Q: The target is the antibiotic biosynthesis monooxygenase from Xanthomonadales, possibly only one domain of it. Its sequence: MSAGDAGIGLVVLYRWRLRPGAEDAFVQAWREITETLLRHGSFGSRLHRGDDGLWYGYAQWPDAATRAAATAAGAVDPALFARMSACIEASFPEIALAPVADLLRLPHNPTPG
The binder is a nanobody, and I number both chains sequentially from their first residue. The starting template: QVQLQESGGGLVAAGGSLRLSCAASGNTFVINADGWYRQAPGKERELVASIFFMGFGYYADSVKGRFTISRDNAKNTVYLAMASLKPEDTAVYYCAASTTPRPTGGFLQEEDYKYWGQGTQVTVSS
Where does it sit?

A: On a mostly greasy patch of the target. Helices supply I33, L37, R67, T71, A72, P78, F81, A82, M84, S85 and A86, strands supply Y14, W16 and S91, and loops add G74, V76, D77, I88, P93 and E94. The binder's CDR2 does most of the work: F52, F53, M54, F56 and Y58 all rest against this surface, and the backbone of G57 hydrogen-bonds to the backbone of T71. From CDR3, P101 meets I88 and E89, and F107 meets P78. Structures and binding effects alike are computed, by scoring interfaces that a model generated; nothing here is measured.

Q: How does F53A + Y58W + R102Y alter the way the binder recognises the target?

A: Predicted recognition worsens greatly, and the template stays as it is. F53 in CDR2 touches the target's F81, M84, S85, I88 and S91; Y58 meets P78 and F81 and hydrogen-bonds to the backbone of V76; R102 in CDR3 only grazes R19 and S85. The variant yields no reliable modelled interface. Alanine's small side chain probably leaves much of the space under F53 empty, but the three edits can't be separated.

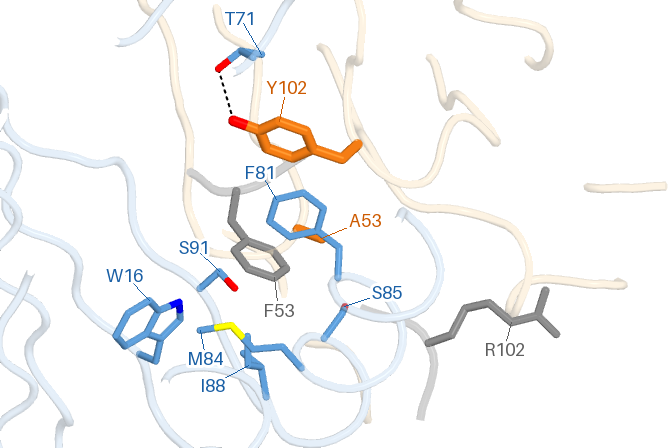
F53A and R102Y, with the old side chains gray, the new ones orange, and the target's W16, T71, F81, M84, S85, I88 and S91 blue. Here and below, any dashes link polar atoms that lie close in one sampled model; the text follows the consensus of the predictions, so the two can differ.

Q: Before I put Y58→F on the order sheet, tell me: does it hurt binding to the target?

A: No, it is predicted to help, and F58 joins the template. The edit removes only a hydroxyl, and with it the hydrogen bond to the backbone of the target's V76. The ring stays against P78 and F81. A plausible reason is that a purely greasy ring suits these neighbours better than one carrying a polar group. The binder's P101 also loses its contact with I88, so the gain comes despite fewer listed contacts.

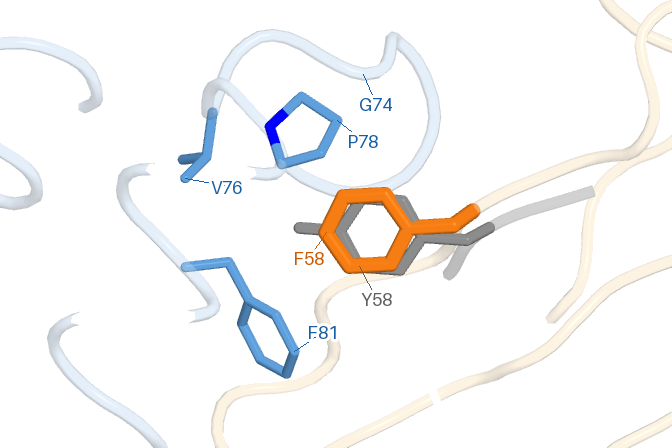
Y58F beside the target's G74, V76, P78 and F81.

Q: Would you expect M54→W + G55→N + F56→S to loosen this binder's hold on the target?

A: Yes, it loosens badly in the prediction, so the template keeps all three CDR2 residues. M54 lies against Y14, W16 and M84, and its backbone bonds to R67. The backbone of G55 bonds to T71. F56 fills a greasy area formed by I33, L37, T71, V76 and F81. With the edits, no dependable pose emerges. Small, polar serine is a likely poor substitute for F56, though the blame can't be divided.

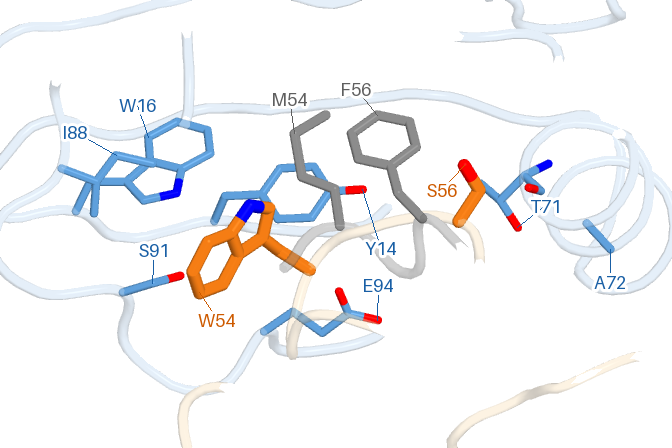
M54W and F56S, laid onto the earlier design's pose, near the target's Y14, W16, T71, A72, I88, S91 and E94.

Q: What is the expected affinity change for the G57→N variant?

A: A decrease, so glycine stays. G57 has only slight contact with the target's T71 in this template; N57 lightly touches both T71 and A72. Meanwhile the neighbouring G55 loses its backbone hydrogen bond to T71. The larger polar side chain may disturb how this stretch of CDR2 lies along the helix.

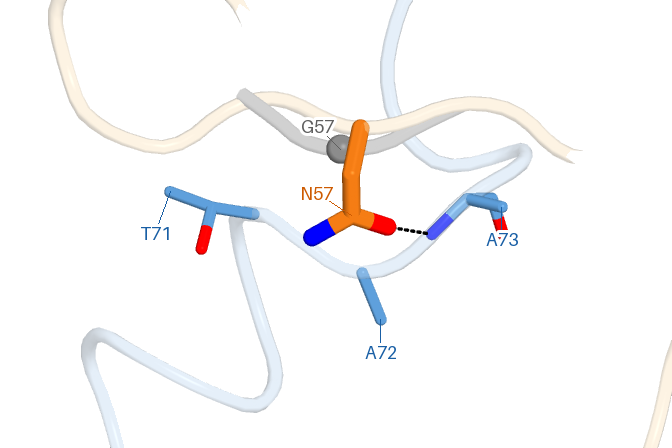
G57N beside the target's T71, A72 and A73.

Q: Is this binder improved by F56→Q + P101→H + R102→Q?

A: It appears not; predicted binding worsens greatly, and the template is kept. F56 sits among I33, L37, T71, V76 and F81. In CDR3, P101 lightly touches S85, I88, E89 and A90, while R102 lies near the target's R19, a like charge. Removing that charge doesn't rescue the design, which has no trustworthy modelled interface. Polar glutamine is probably a poor match for the greasy surroundings of position 56, but the CDR3 edits may contribute.

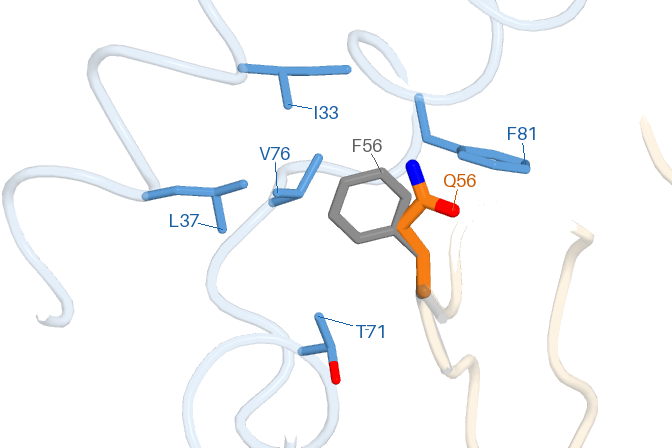
F56Q, laid onto the earlier design's pose, with the target's I33, L37, T71, V76 and F81.

Q: How does F53→I alone alter the way the binder recognises the target?

A: Predicted recognition worsens greatly, so F53 remains. Yet I53 still reaches F81, M84 and I88, and it picks up W16 while giving up S85. The binder's M54 also gains a contact with W30. These contacts don't explain so large a drop.

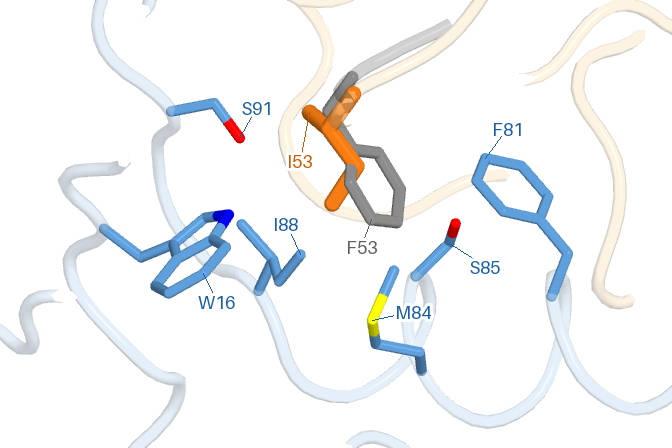
F53I beside the target's W16, F81, M84, S85, I88 and S91.

Q: Before I put Y59→M on the order sheet, tell me: does it hurt binding to the target?

A: Yes, predicted binding suffers heavily, and tyrosine stays. Y59, also in CDR2, only brushes the target's A72, and M59 has no lasting contact at all. Nearby, F56 loses I33. Those are small changes for a large predicted loss, so the contacts leave most of it unexplained.

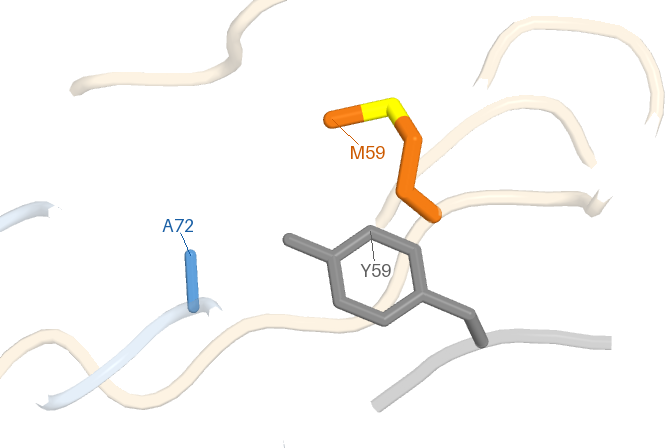
Y59M beside the target's A72.

Q: Would you expect G55→E to loosen this binder's hold on the target?

A: Yes, by a large margin in the prediction; the template keeps G55. Glycine offers the target only its backbone, bonded to T71. With glutamate the model finds no convincing pose. A long, charged side chain where there was none may simply be hard to accommodate.

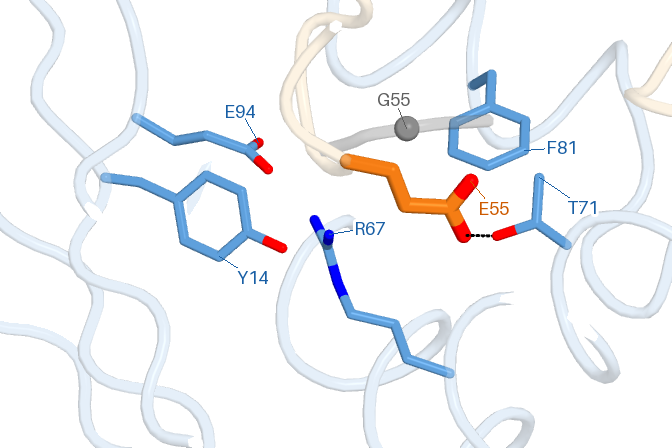
G55E near the target's Y14, R67, T71, F81 and E94.

Q: What is the expected affinity change for the P103→Y variant?

A: None to speak of, so P103 is retained. This CDR3 residue grazes the target's S85, and Y103 rests against the same serine more fully. The extra contact brings no predicted benefit.

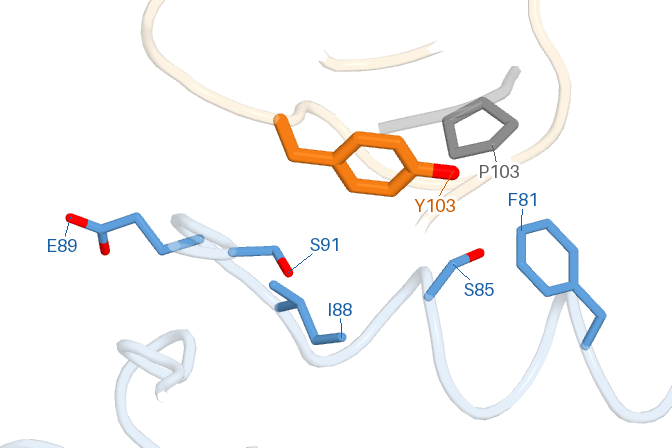
P103Y, with the old binder laid onto the new pose, near the target's F81, S85, I88, E89 and S91.

Q: Is this binder improved by F53→I + M54→Y + F58→W?

A: It appears not; predicted binding is far worse, and the template stands. Three CDR2 side chains change together: F53 against F81, M84, S85 and I88; M54 against Y14, W16 and M84; and F58 against P78 and F81. No stable picture of the complex results. F53I alone is already predicted to be very damaging in this template, so the other two edits can't be judged here.

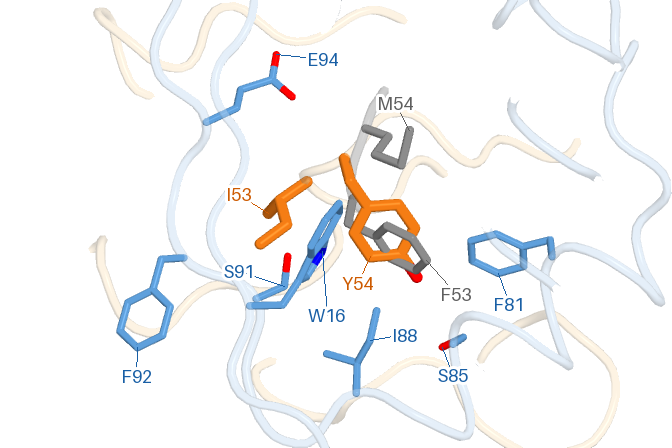
M54Y and F53I, laid onto the earlier design's pose, with the target's W16, F81, S85, I88, S91, F92 and E94.

Q: How does G55→T + F58→W + F107→L alter the way the binder recognises the target?

A: Predicted recognition worsens greatly, and none of the edits is kept. G55 supplies the backbone bond to T71, F58 covers P78 and F81, and F107 in CDR3 also touches P78. The edited binder has no reliable modelled interface. Tryptophan's extra bulk may not fit at 58, but nothing here isolates it.

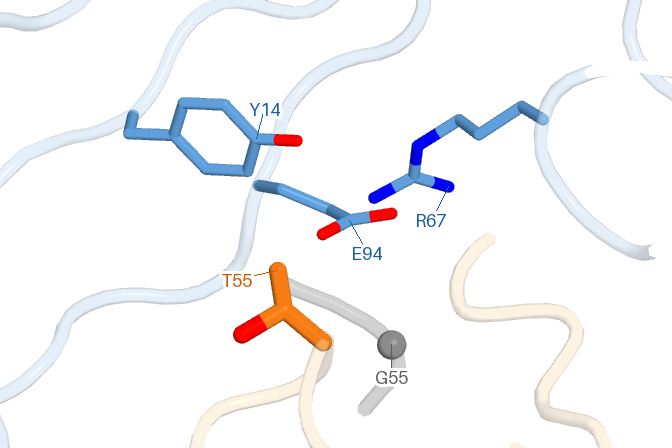
G55T, laid onto the earlier design's pose, near the target's Y14, R67 and E94.

Q: Before I put G57→Y on the order sheet, tell me: does it hurt binding to the target?

A: Yes, it is predicted to hurt severely, so glycine stays. Y57 itself gains plenty: contacts with A68, T71 and A72, a hydrogen bond to the backbone of A68, and a backbone pairing with A73. The framework residue N73 also reaches the target's P93 and E94. But F58 loses both P78 and F81. The bulky new side chain probably shifts the loop, trading a good greasy contact for new ones that don't compensate.

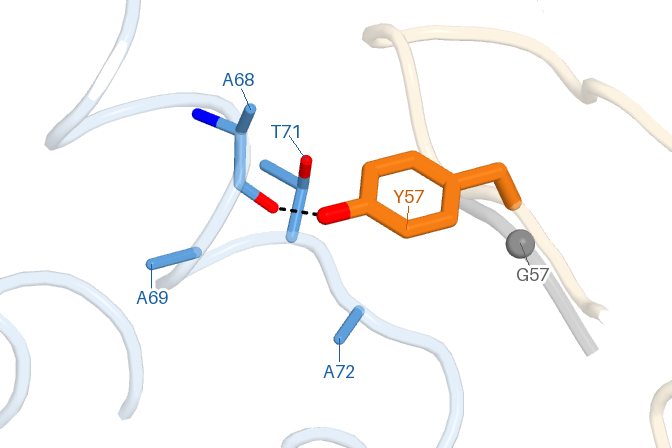
G57Y beside the target's A68, A69, T71 and A72.

Q: Would you expect D34→T + G55→D + F56→I to loosen this binder's hold on the target?

A: No, the prediction is that it tightens, and all three edits enter the template. D34, in CDR1, has no steady target contact before or after. D55 forms a salt bridge with the target's R67 and keeps the backbone bond to T71, despite lying near the like-charged E94. I56 gives up I33 and L37 but holds T71, V76 and F81, while M54 loses its backbone bond to R67. The new pairing of opposite charges is a plausible source of the gain, though no variant isolates it.

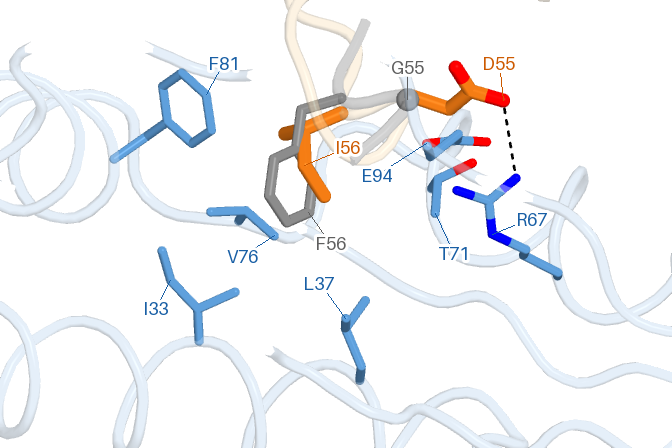
F56I and G55D with the target's I33, L37, R67, T71, V76, F81 and E94.

Q: What is the expected affinity change for G57→A on this new template?

A: None to speak of, so the template still has G57. The backbone bond with T71 persists, and the added methyl group touches A72. Such a small, nonpolar addition seems to be tolerated.

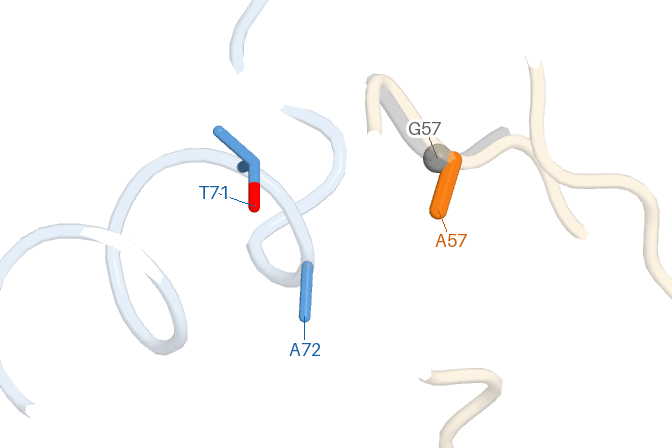
G57A beside the target's T71 and A72.

Q: Is this binder improved by F53→I + I56→L + Y59→F?

A: It appears not; predicted binding worsens greatly, and the template is unchanged. I53 keeps F81 and M84 but loses W16, S85 and I88. L56 keeps V76 and F81 but loses T71. F59 still touches A72 but loses G74 and the hydrogen bond to the backbone of A72. M54 gains W30. Losing that polar link at 59 may matter, but the edits can't be told apart.

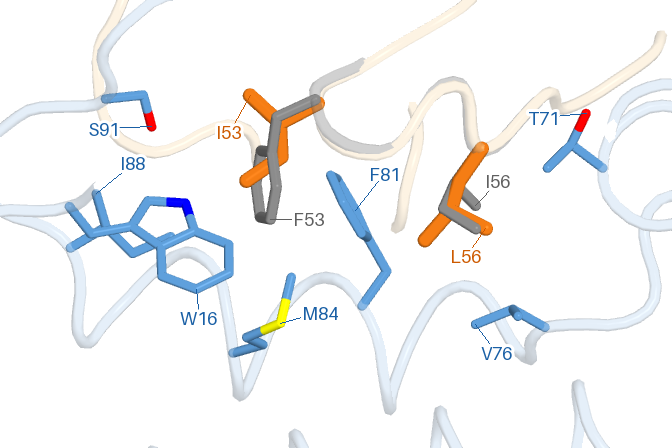
F53I and I56L with the target's W16, T71, V76, F81, M84, I88 and S91.

Q: How does G57→A + P101→V + P103→V alter the way the binder recognises the target?

A: Predicted recognition improves, and all three edits are carried forward. A57 keeps its backbone bond with T71 and touches A72, as it does alone. In CDR3, V101 now meets I88 but loses P101's backbone bond to S85. V103 makes a backbone bond to S85 instead and reaches F81 and A82. F107 lets go of P78. Since G57A alone is predicted neutral, the valines probably matter, separately or together, perhaps by adding greasy contact.

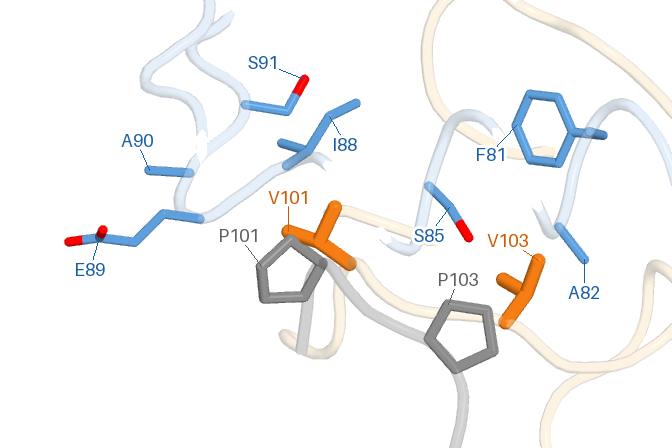
P101V and P103V with the target's F81, A82, S85, I88, E89, A90 and S91.

Q: Before I put V30→S + F53→I + K114→D on the order sheet, tell me: does it hurt binding to the target?

A: No, it's predicted to be essentially neutral, and the template stays put. Positions 30 in CDR1 and 114 in CDR3 have no steady target contact in either version. I53 keeps F81 and S91 but loses M84, S85 and I88. The contacts don't show why that loss costs so little here.

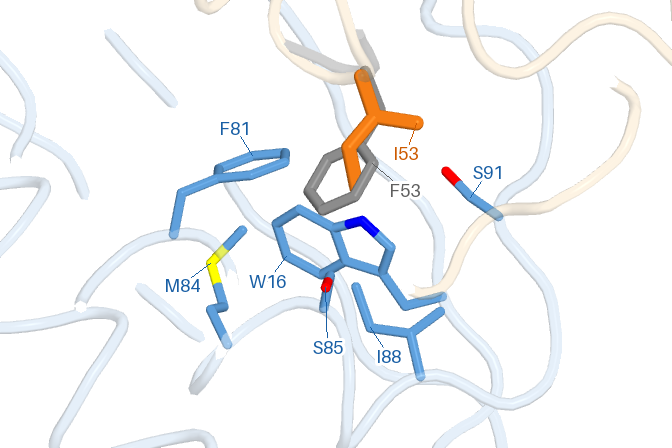
F53I, from the design with V30S and K114D, beside the target's W16, F81, M84, S85, I88 and S91.

Q: Would you expect F53→I by itself to loosen this template's hold on the target?

A: No, the predicted hold is unchanged, and F53 is retained. I53 again keeps only F81 and S91, while R102 gains a contact with S85. The same edit is predicted to be very harmful in the earlier template with F58, so its effect depends on the surrounding residues. The improved CDR3 contacts may compensate, but that is not isolated.

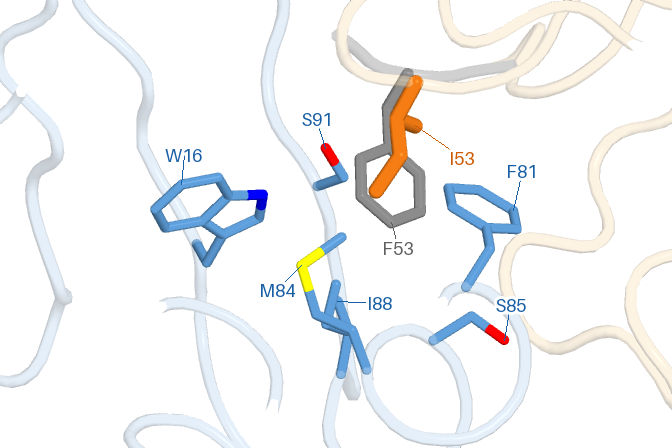
F53I as a single edit, beside the target's W16, F81, M84, S85, I88 and S91.

Q: What is the expected affinity change for the F29→D + V30→S + F53→I variant?

A: None to speak of, so the template is kept. F29, in CDR1, grazes the target's P93, and D29 touches it somewhat more. S30 remains without steady contact. I53 has the same reduced set, F81 and S91, and R102 again reaches S85. The small gain at P93 brings no visible benefit.

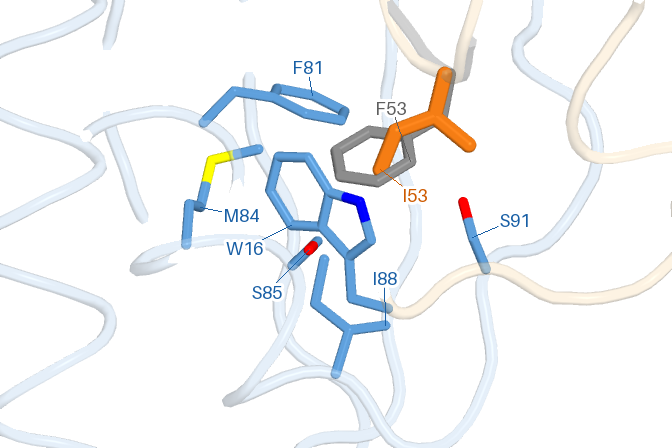
F53I, from the design with F29D and V30S, beside the target's W16, F81, M84, S85, I88 and S91.

Q: Which design is the overall best, and what does it carry?

A: It is the template with Y58F, D34T, G55D, F56I, G57A, P101V and P103V, predicted to bind far better than the start. Its sequence: QVQLQESGGGLVAAGGSLRLSCAASGNTFVINATGWYRQAPGKERELVASIFFMDIAFYADSVKGRFTISRDNAKNTVYLAMASLKPEDTAVYYCAASTTVRVTGGFLQEEDYKYWGQGTQVTVSS

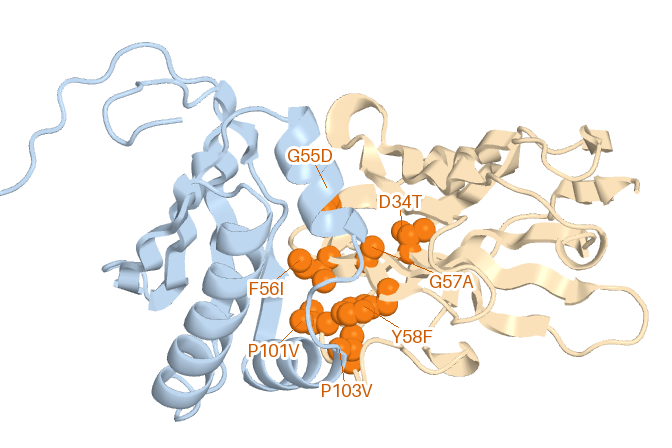
The whole final complex, with the target pale blue, the binder pale orange, and the side chains that differ from the start shown as orange spheres.

Q: So what does this target want from a binder?

A: The predictions favor a greasy CDR2 laid over F81 and its neighbours. Position 58 favors phenylalanine over tyrosine; tryptophan there appears only in failing combinations, so it is suspect rather than condemned. Position 56 wants a greasy side chain: phenylalanine and isoleucine both serve, while serine and glutamine occur only in failures, always with other edits. At 53, phenylalanine is the safe choice, and isoleucine is tolerated only in the latest template. M54 is best left in place, since its replacements fail only in company.

Near the target's R67, aspartate at 55 looks useful, though its gain is shared with other edits; the longer glutamate fails in the earlier template. Position 57 should stay small, glycine or alanine, because asparagine and especially tyrosine are predicted to hurt. Keep Y59, whose replacement by methionine is costly. In CDR3, valines at 101 and 103 are favored as a pair, greasy partners for I88, F81 and A82. Above all, avoid bulk at 57 and polar side chains at 56, and don't count contacts alone: G57Y gains several and is still predicted to be far worse.